Scientist: The target is a DUF7718 domain-containing protein: MKLTRHTYLLTLNDRKRHEHVTEQGAVKQFTVQYETFIEGNWCPVIRYDTAHGFPHMDRIRPDDTVEKIPLLTKDLGEALTFADQDIDENWARYKEAYLKRKRA

The starting nanobody is: EVQLVESGGGLVQPGGSLTLSCAASGSTFSDYDMAWYRQAPGKKRELVAEIYDEGETAYMDSVKGRFTISRDNAKNSVYLQMNSLRAEDTAVYYCAANNARNWENTKNHWGQGTLVTVSS

A model of the two together, with the target as the first chain:
Amino acid sequence: MKLTRHTYLLTLNDRKRHEHVTEQGAVKQFTVQYETFIEGNWCPVIRYDTAHGFPHMDRIRPDDTVEKIPLLTKDLGEALTFADQDIDENWARYKEAYLKRKRA
Amino acid sequence: EVQLVESGGGLVQPGGSLTLSCAASGSTFSDYDMAWYRQAPGKKRELVAEIYDEGETAYMDSVKGRFTISRDNAKNSVYLQMNSLRAEDTAVYYCAANNARNWENTKNHWGQGTLVTVSS
Repeated sequence: MKLTRHTYLLTLNDRKRHEHVTEQGAVKQFTVQYETFIEGNWCPVIRYDTAHGFPHMDRIRPDDTVEKIPLLTKDLGEALTFADQDIDENWARYKEAYLKRKRA
Repeated sequence: EVQLVESGGGLVQPGGSLTLSCAASGSTFSDYDMAWYRQAPGKKRELVAEIYDEGETAYMDSVKGRFTISRDNAKNSVYLQMNSLRAEDTAVYYCAANNARNWENTKNHWGQGTLVTVSS
């Protein structure tokens, strides 16, 4: 099995962390996570992962409770590509929703 | 639990150089992304430079070409070489460690900070 991991700074205070495992060229598991830096800590906001055997998206709240949303595809390669693109394109919207909840 | 101790801060003239060091203990250092942050009076703490566990680096724009972050995994240490220092670089500099292998616990471990003063 081969582990691939990168961290991408979206801004100085916002990052995407990407990790996946391949075996014989097939994606076996992944985690792709958007985090924002708040008051000394990197806080997870969105996590796509394959925990529990299915690709899914976690919307993480400031109190660390989680809304889990299954992905429509079961192809892990497609799910990984979708996860990367969704965070790249939408991280700012996810950040705004998270901060709004934090103020509530 | 990782513990971080910075050293190397002090008073330096504009245009001068300084090397900050951060020694880590209490955990497997090679599993961590390491970073230097700084906080000037009345300002928020900001990322200066980061070095990932695989060795890639990132810098804030205002320090590119002047500062160099490096790590020595055998010595459990991370360094910040600061050249061509300016008054605007005056701050308390903090070493931070973030576990590259724990996706559910992304909190930074912080050192106590070391003061860098750039003044004539």

Colleague: Every structure and every verdict on binding here comes from prediction, not measurement.

Scientist: Take E56N, numbering sequentially along each chain. In the binder's CDR2, E56 only grazes target H6. Does the edit favour or disfavour binding?

Colleague: It favours predicted binding. N56 rests against H6, binder A58 meets target L9, and binder N108 gains a hydrogen bond to the target's G40 backbone. The shorter, neutral side chain probably fits more closely. This variant becomes the template for further edits.

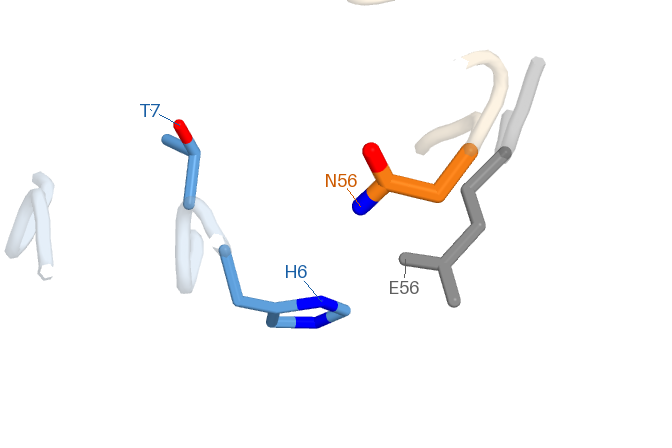
E56N beside target H6 and T7, with the old side chain gray, the new one orange and target residues blue. Throughout, dashed lines are the polar contacts of just the one model drawn; a bond that most other predictions lack is treated as absent in the text.

Scientist: CDR2's Y52 lies against target T7. Would Y52D disrupt binding?

Colleague: Yes, predicted binding is severely disrupted. D52 makes no lasting contact with the target, probably because aspartate lacks the ring's reach and packing surface. Y52 stays.

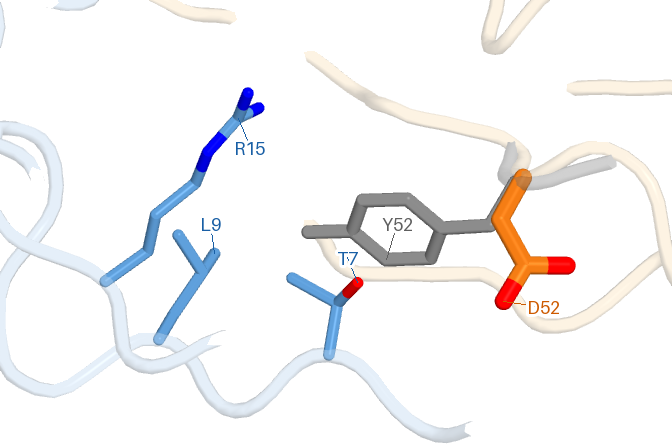
Y52D with target T7, L9 and R15.

Scientist: In CDR3, T106 touches target W42 and hydrogen-bonds to its backbone. Does T106Y sacrifice binding strength?

Colleague: No, predicted strength is preserved. Y106 spreads over target N41 through P44 and hydrogen-bonds to target D64, but binder W103 loses its backbone bond to target Q33. The gains and losses may cancel, and the template keeps T106.

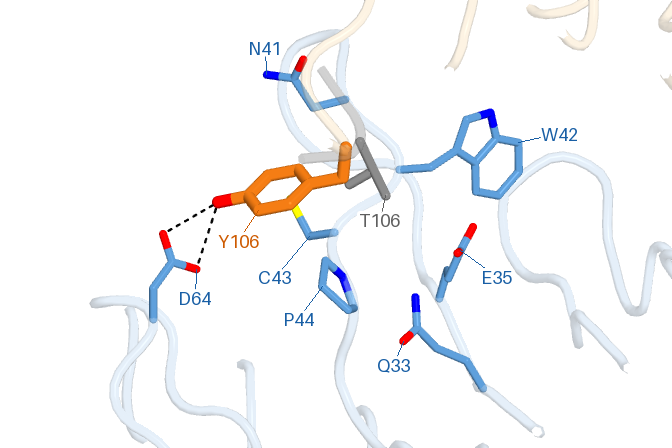
T106Y with target N41, W42, C43, P44 and D64.

Scientist: CDR3's R101 sits near another positive charge, target R5. Can the R101Y variant out-bind the template?

Colleague: Yes, it is predicted to. Y101 leans on R5, and the backbones of binder A100 and N102 hydrogen-bond to target R17, although binder D33 loses its salt bridge there. Replacing repulsion with a ring that can lie along arginine probably lets the loop settle. R101Y joins the template.

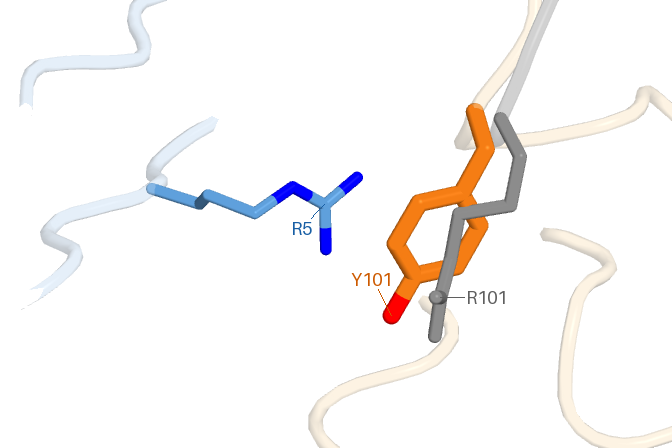
R101Y with target R5.

Scientist: CDR3's W103 covers target R17, E19, T31 and Q33, and its backbone hydrogen-bonds to target Q33 and R47. Is W103A an improvement or a regression?

Colleague: A large regression in predicted binding. A103 retains only the backbone bond to Q33. A methyl group presumably leaves bare the surface that the broad indole ring covers.

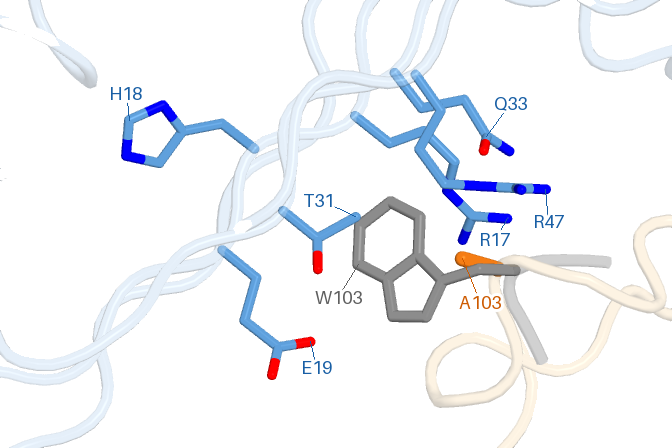
W103A with target R17, E19, T31 and Q33.

Scientist: Does W103D, putting an acid at that same patch, favour or disfavour binding?

Colleague: It strongly disfavours predicted binding. No reliable bound arrangement emerges, so there are no contacts to describe. Losing the ring is a likely cause, perhaps compounded by placing a negative charge near target E19.

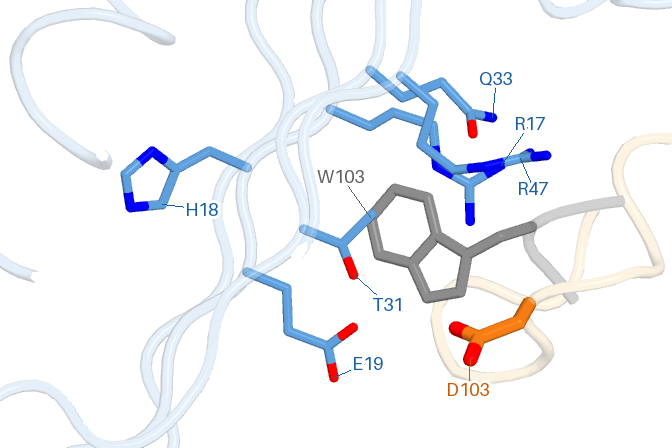
W103D with target R17, E19, T31 and Q33.

Scientist: CDR3's N108 hydrogen-bonds to the backbone of target G40, and through its own backbone to target N41. Would N108H disrupt binding?

Colleague: Yes, modelled binding drops sharply. H108 gives up both bonds, lies against target F37 and W42, and hydrogen-bonds to W42, while binder Y37 loses its own bond to that residue. The ring may be too bulky to sit where asparagine does.

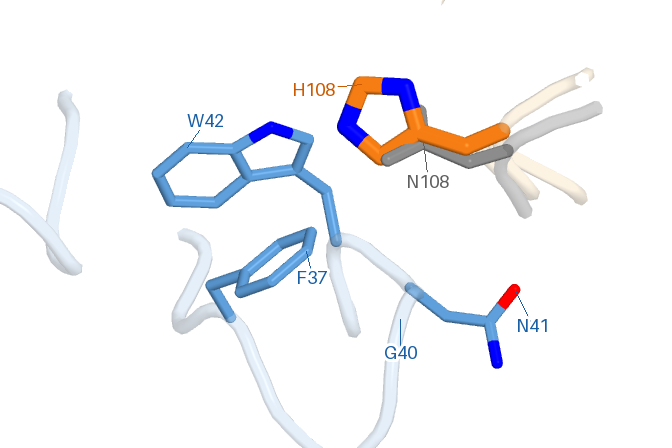
N108H with target F37, G40, N41 and W42.

Scientist: N98, also in CDR3, hydrogen-bonds to target R15. Does N98L sacrifice binding strength?

Colleague: Yes, predicted strength is sacrificed. L98 contacts target W42 instead. Leucine is similar in size, but its side chain cannot accept a hydrogen bond from arginine, and the new packing apparently does not compensate.

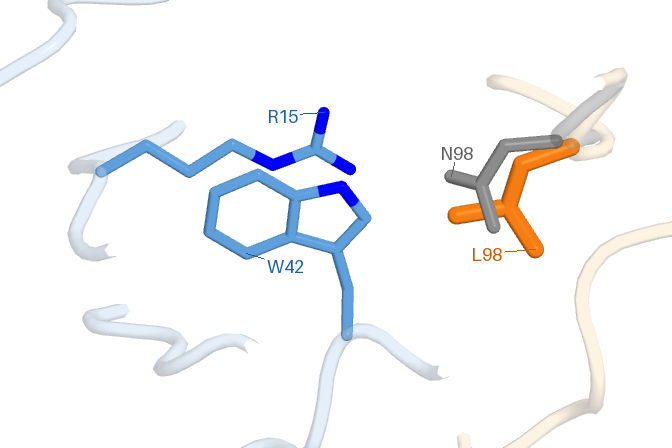
N98L with target R15 and W42.

Scientist: CDR3's E104 just brushes target P44 and R47. Can the E104R variant out-bind the template?

Colleague: No, it falls short in the predictions. R104 forms a salt bridge with target D49 but presses against the like-charged R47, and binder A100 and N102 lose their backbone bonds to target R17. Repulsion may unsettle the loop.

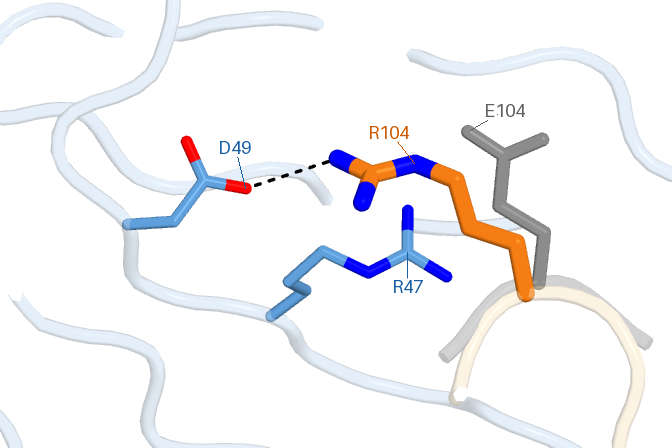
E104R with target R47 and D49.

Scientist: W103H puts a different ring in place of the binder's tryptophan on target R17, E19, T31 and Q33. Improvement or regression?

Colleague: A predicted regression, though milder than with alanine or aspartate. H103 keeps both backbone bonds, touches T31 and hydrogen-bonds to E19, but no longer packs against R17 or Q33. The smaller ring seems to replace only part of the indole.

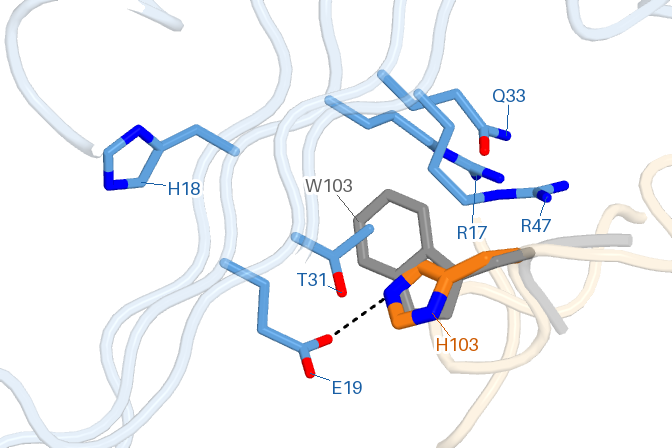
W103H with target R17, E19, T31 and Q33.

Scientist: Back at binder N108, with its bonds to target G40 and N41, does N108T favour or disfavour binding?

Colleague: It does neither, by prediction. T108 makes both bonds, suggesting that a small polar side chain suffices. Elsewhere, binder E54 gains contacts while binder Y37 and N98 lose hydrogen bonds. The template is unchanged, still carrying just E56N and R101Y.

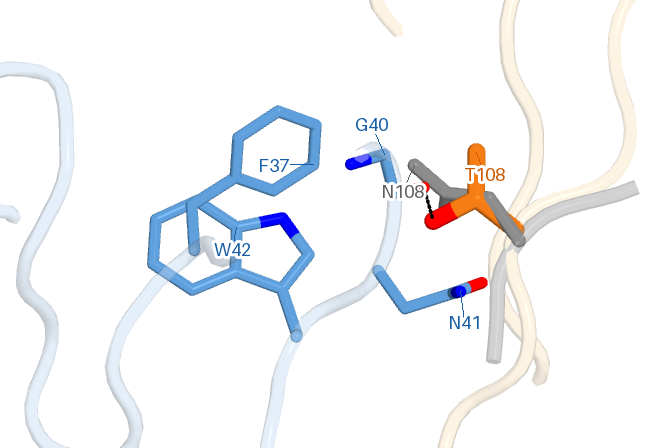
N108T with target F37, G40, N41 and W42.

Scientist: Would W103S disrupt binding, with serine replacing the binder's ring over target R17, E19, T31 and Q33?

Colleague: Yes, predicted binding is far weaker. Like alanine, S103 holds only the backbone bond to Q33. A small hydroxyl apparently cannot stand in for a wide packing surface.

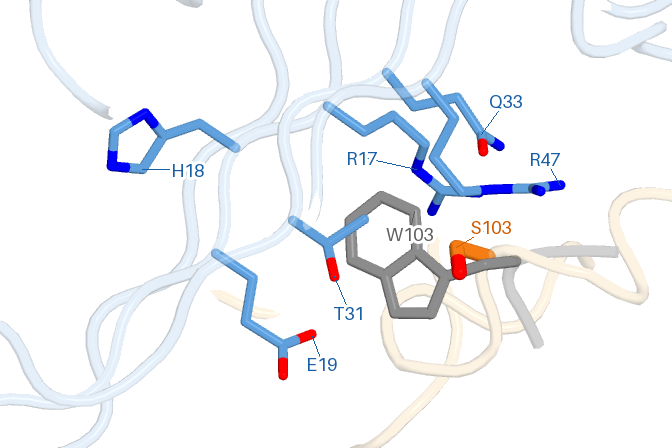
W103S with target R17, E19, T31 and Q33.

Scientist: Binder E104 makes only glancing contact with target P44 and R47. Does E104M sacrifice binding strength?

Colleague: Yes, a great deal of predicted strength. M104 lies along R47, but binder W103 loses its backbone bond to that arginine. Both replacements remove a negative charge near R47, which may matter even without close contact. The salt bridge to target D49 might explain why arginine fares less badly.

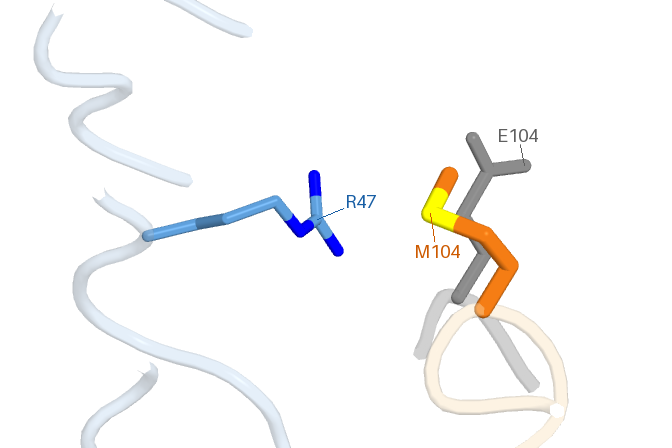
E104M with target R47.

Scientist: CDR2's A58 sits against target L9. Can the A58L variant out-bind the template?

Colleague: No, it is predicted to fall far short. L58 still touches L9, but hydrogen bonds disappear between binder N56 and target H6, and between binder N102 and target R17. The extra bulk may hold the surfaces apart.

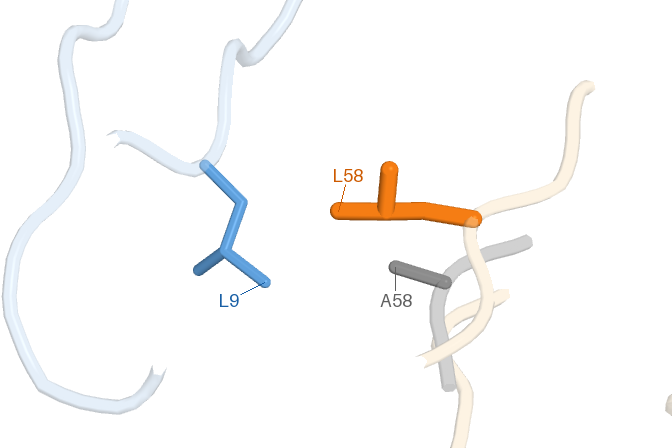
A58L with target L9.

Scientist: CDR3's N102 hydrogen-bonds through its backbone to target R17. Is N102D an improvement or a regression?

Colleague: An improvement in predicted binding. D102 keeps that bond. Binder L47 now meets target L12 and binder E54 bonds to the target's T7 backbone, while binder Y37 loses its bond to target W42. The local contacts don't explain the gain, though a negative charge may suit this arginine-rich surface. N102D joins the template.

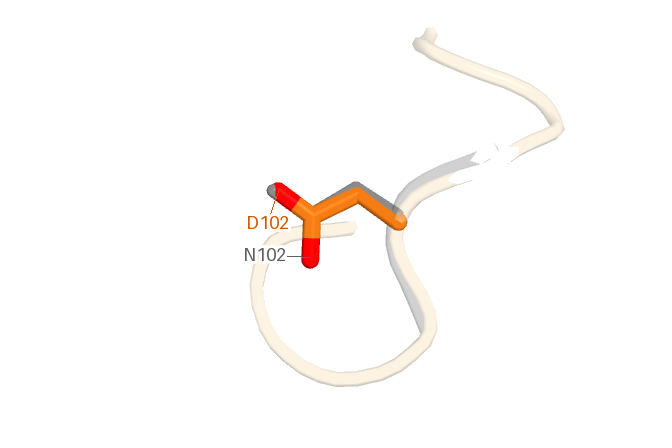
Close-up of the binder edit N102D.

Scientist: CDR2's E54 now rests on target R5 and H6 and hydrogen-bonds to the backbone of target T7. Does E54Q favour or disfavour binding?

Colleague: Neither, as predicted binding is about the same. Q54 only skims R5, so the glutamate's contacts seem to contribute little. The template keeps E54.

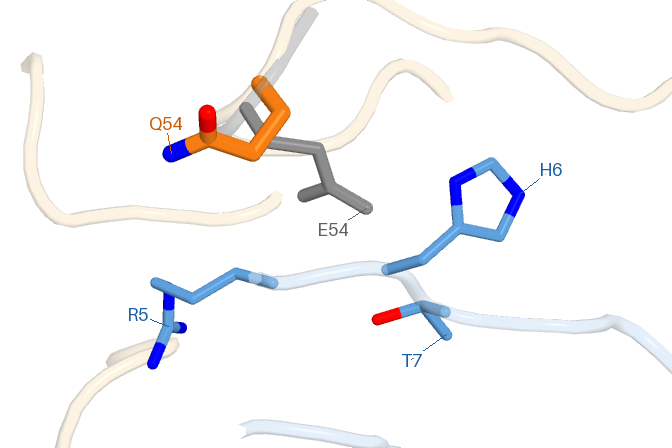
E54Q with target R5, H6 and T7.

Scientist: Which variant ranks best overall?

Colleague: The one combining E56N, R101Y and N102D. Its interface is modelled with confidence, and it is predicted to bind far better than the start. Its sequence is: EVQLVESGGGLVQPGGSLTLSCAASGSTFSDYDMAWYRQAPGKKRELVAEIYDEGNTAYMDSVKGRFTISRDNAKNSVYLQMNSLRAEDTAVYYCAANNAYDWENTKNHWGQGTLVTVSS

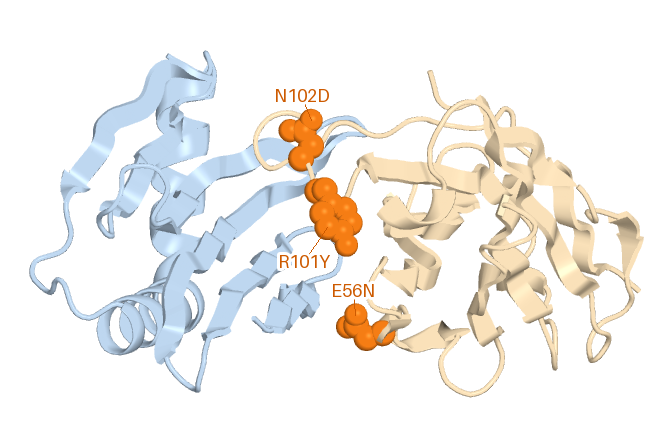
The final complex, with the target pale blue, the binder pale orange and the side chains that differ from the start as orange spheres.

Scientist: What does this target want from a binder?

Colleague: The predictions favour aromatic packing and complementary charge across its arginine-rich strands. On the binder, that means tryptophan at 103, tyrosine at 52 against target T7, and tyrosine at 101 against target R5. They also prefer acids at 102 and 104, asparagine at 56 and 98, a small alanine at 58, and asparagine or threonine at 108 to reach the target's G40 backbone. Positions 54 and 106 tolerate the edits tried.

The model also shows salt bridges from binder E50 and D53 to target R15 and R5, respectively. In the binder's framework, L47 and M60 cover target L12, while Y37 and W110 cover target F37. No variant tests those positions.

The predictions argue against shrinking the binder's rings at 52 or 103, placing arginine beside target R5 or R47, adding bulk at binder positions 58 or 108, and trading the polar side chains at 98 or 104 for hydrophobic ones.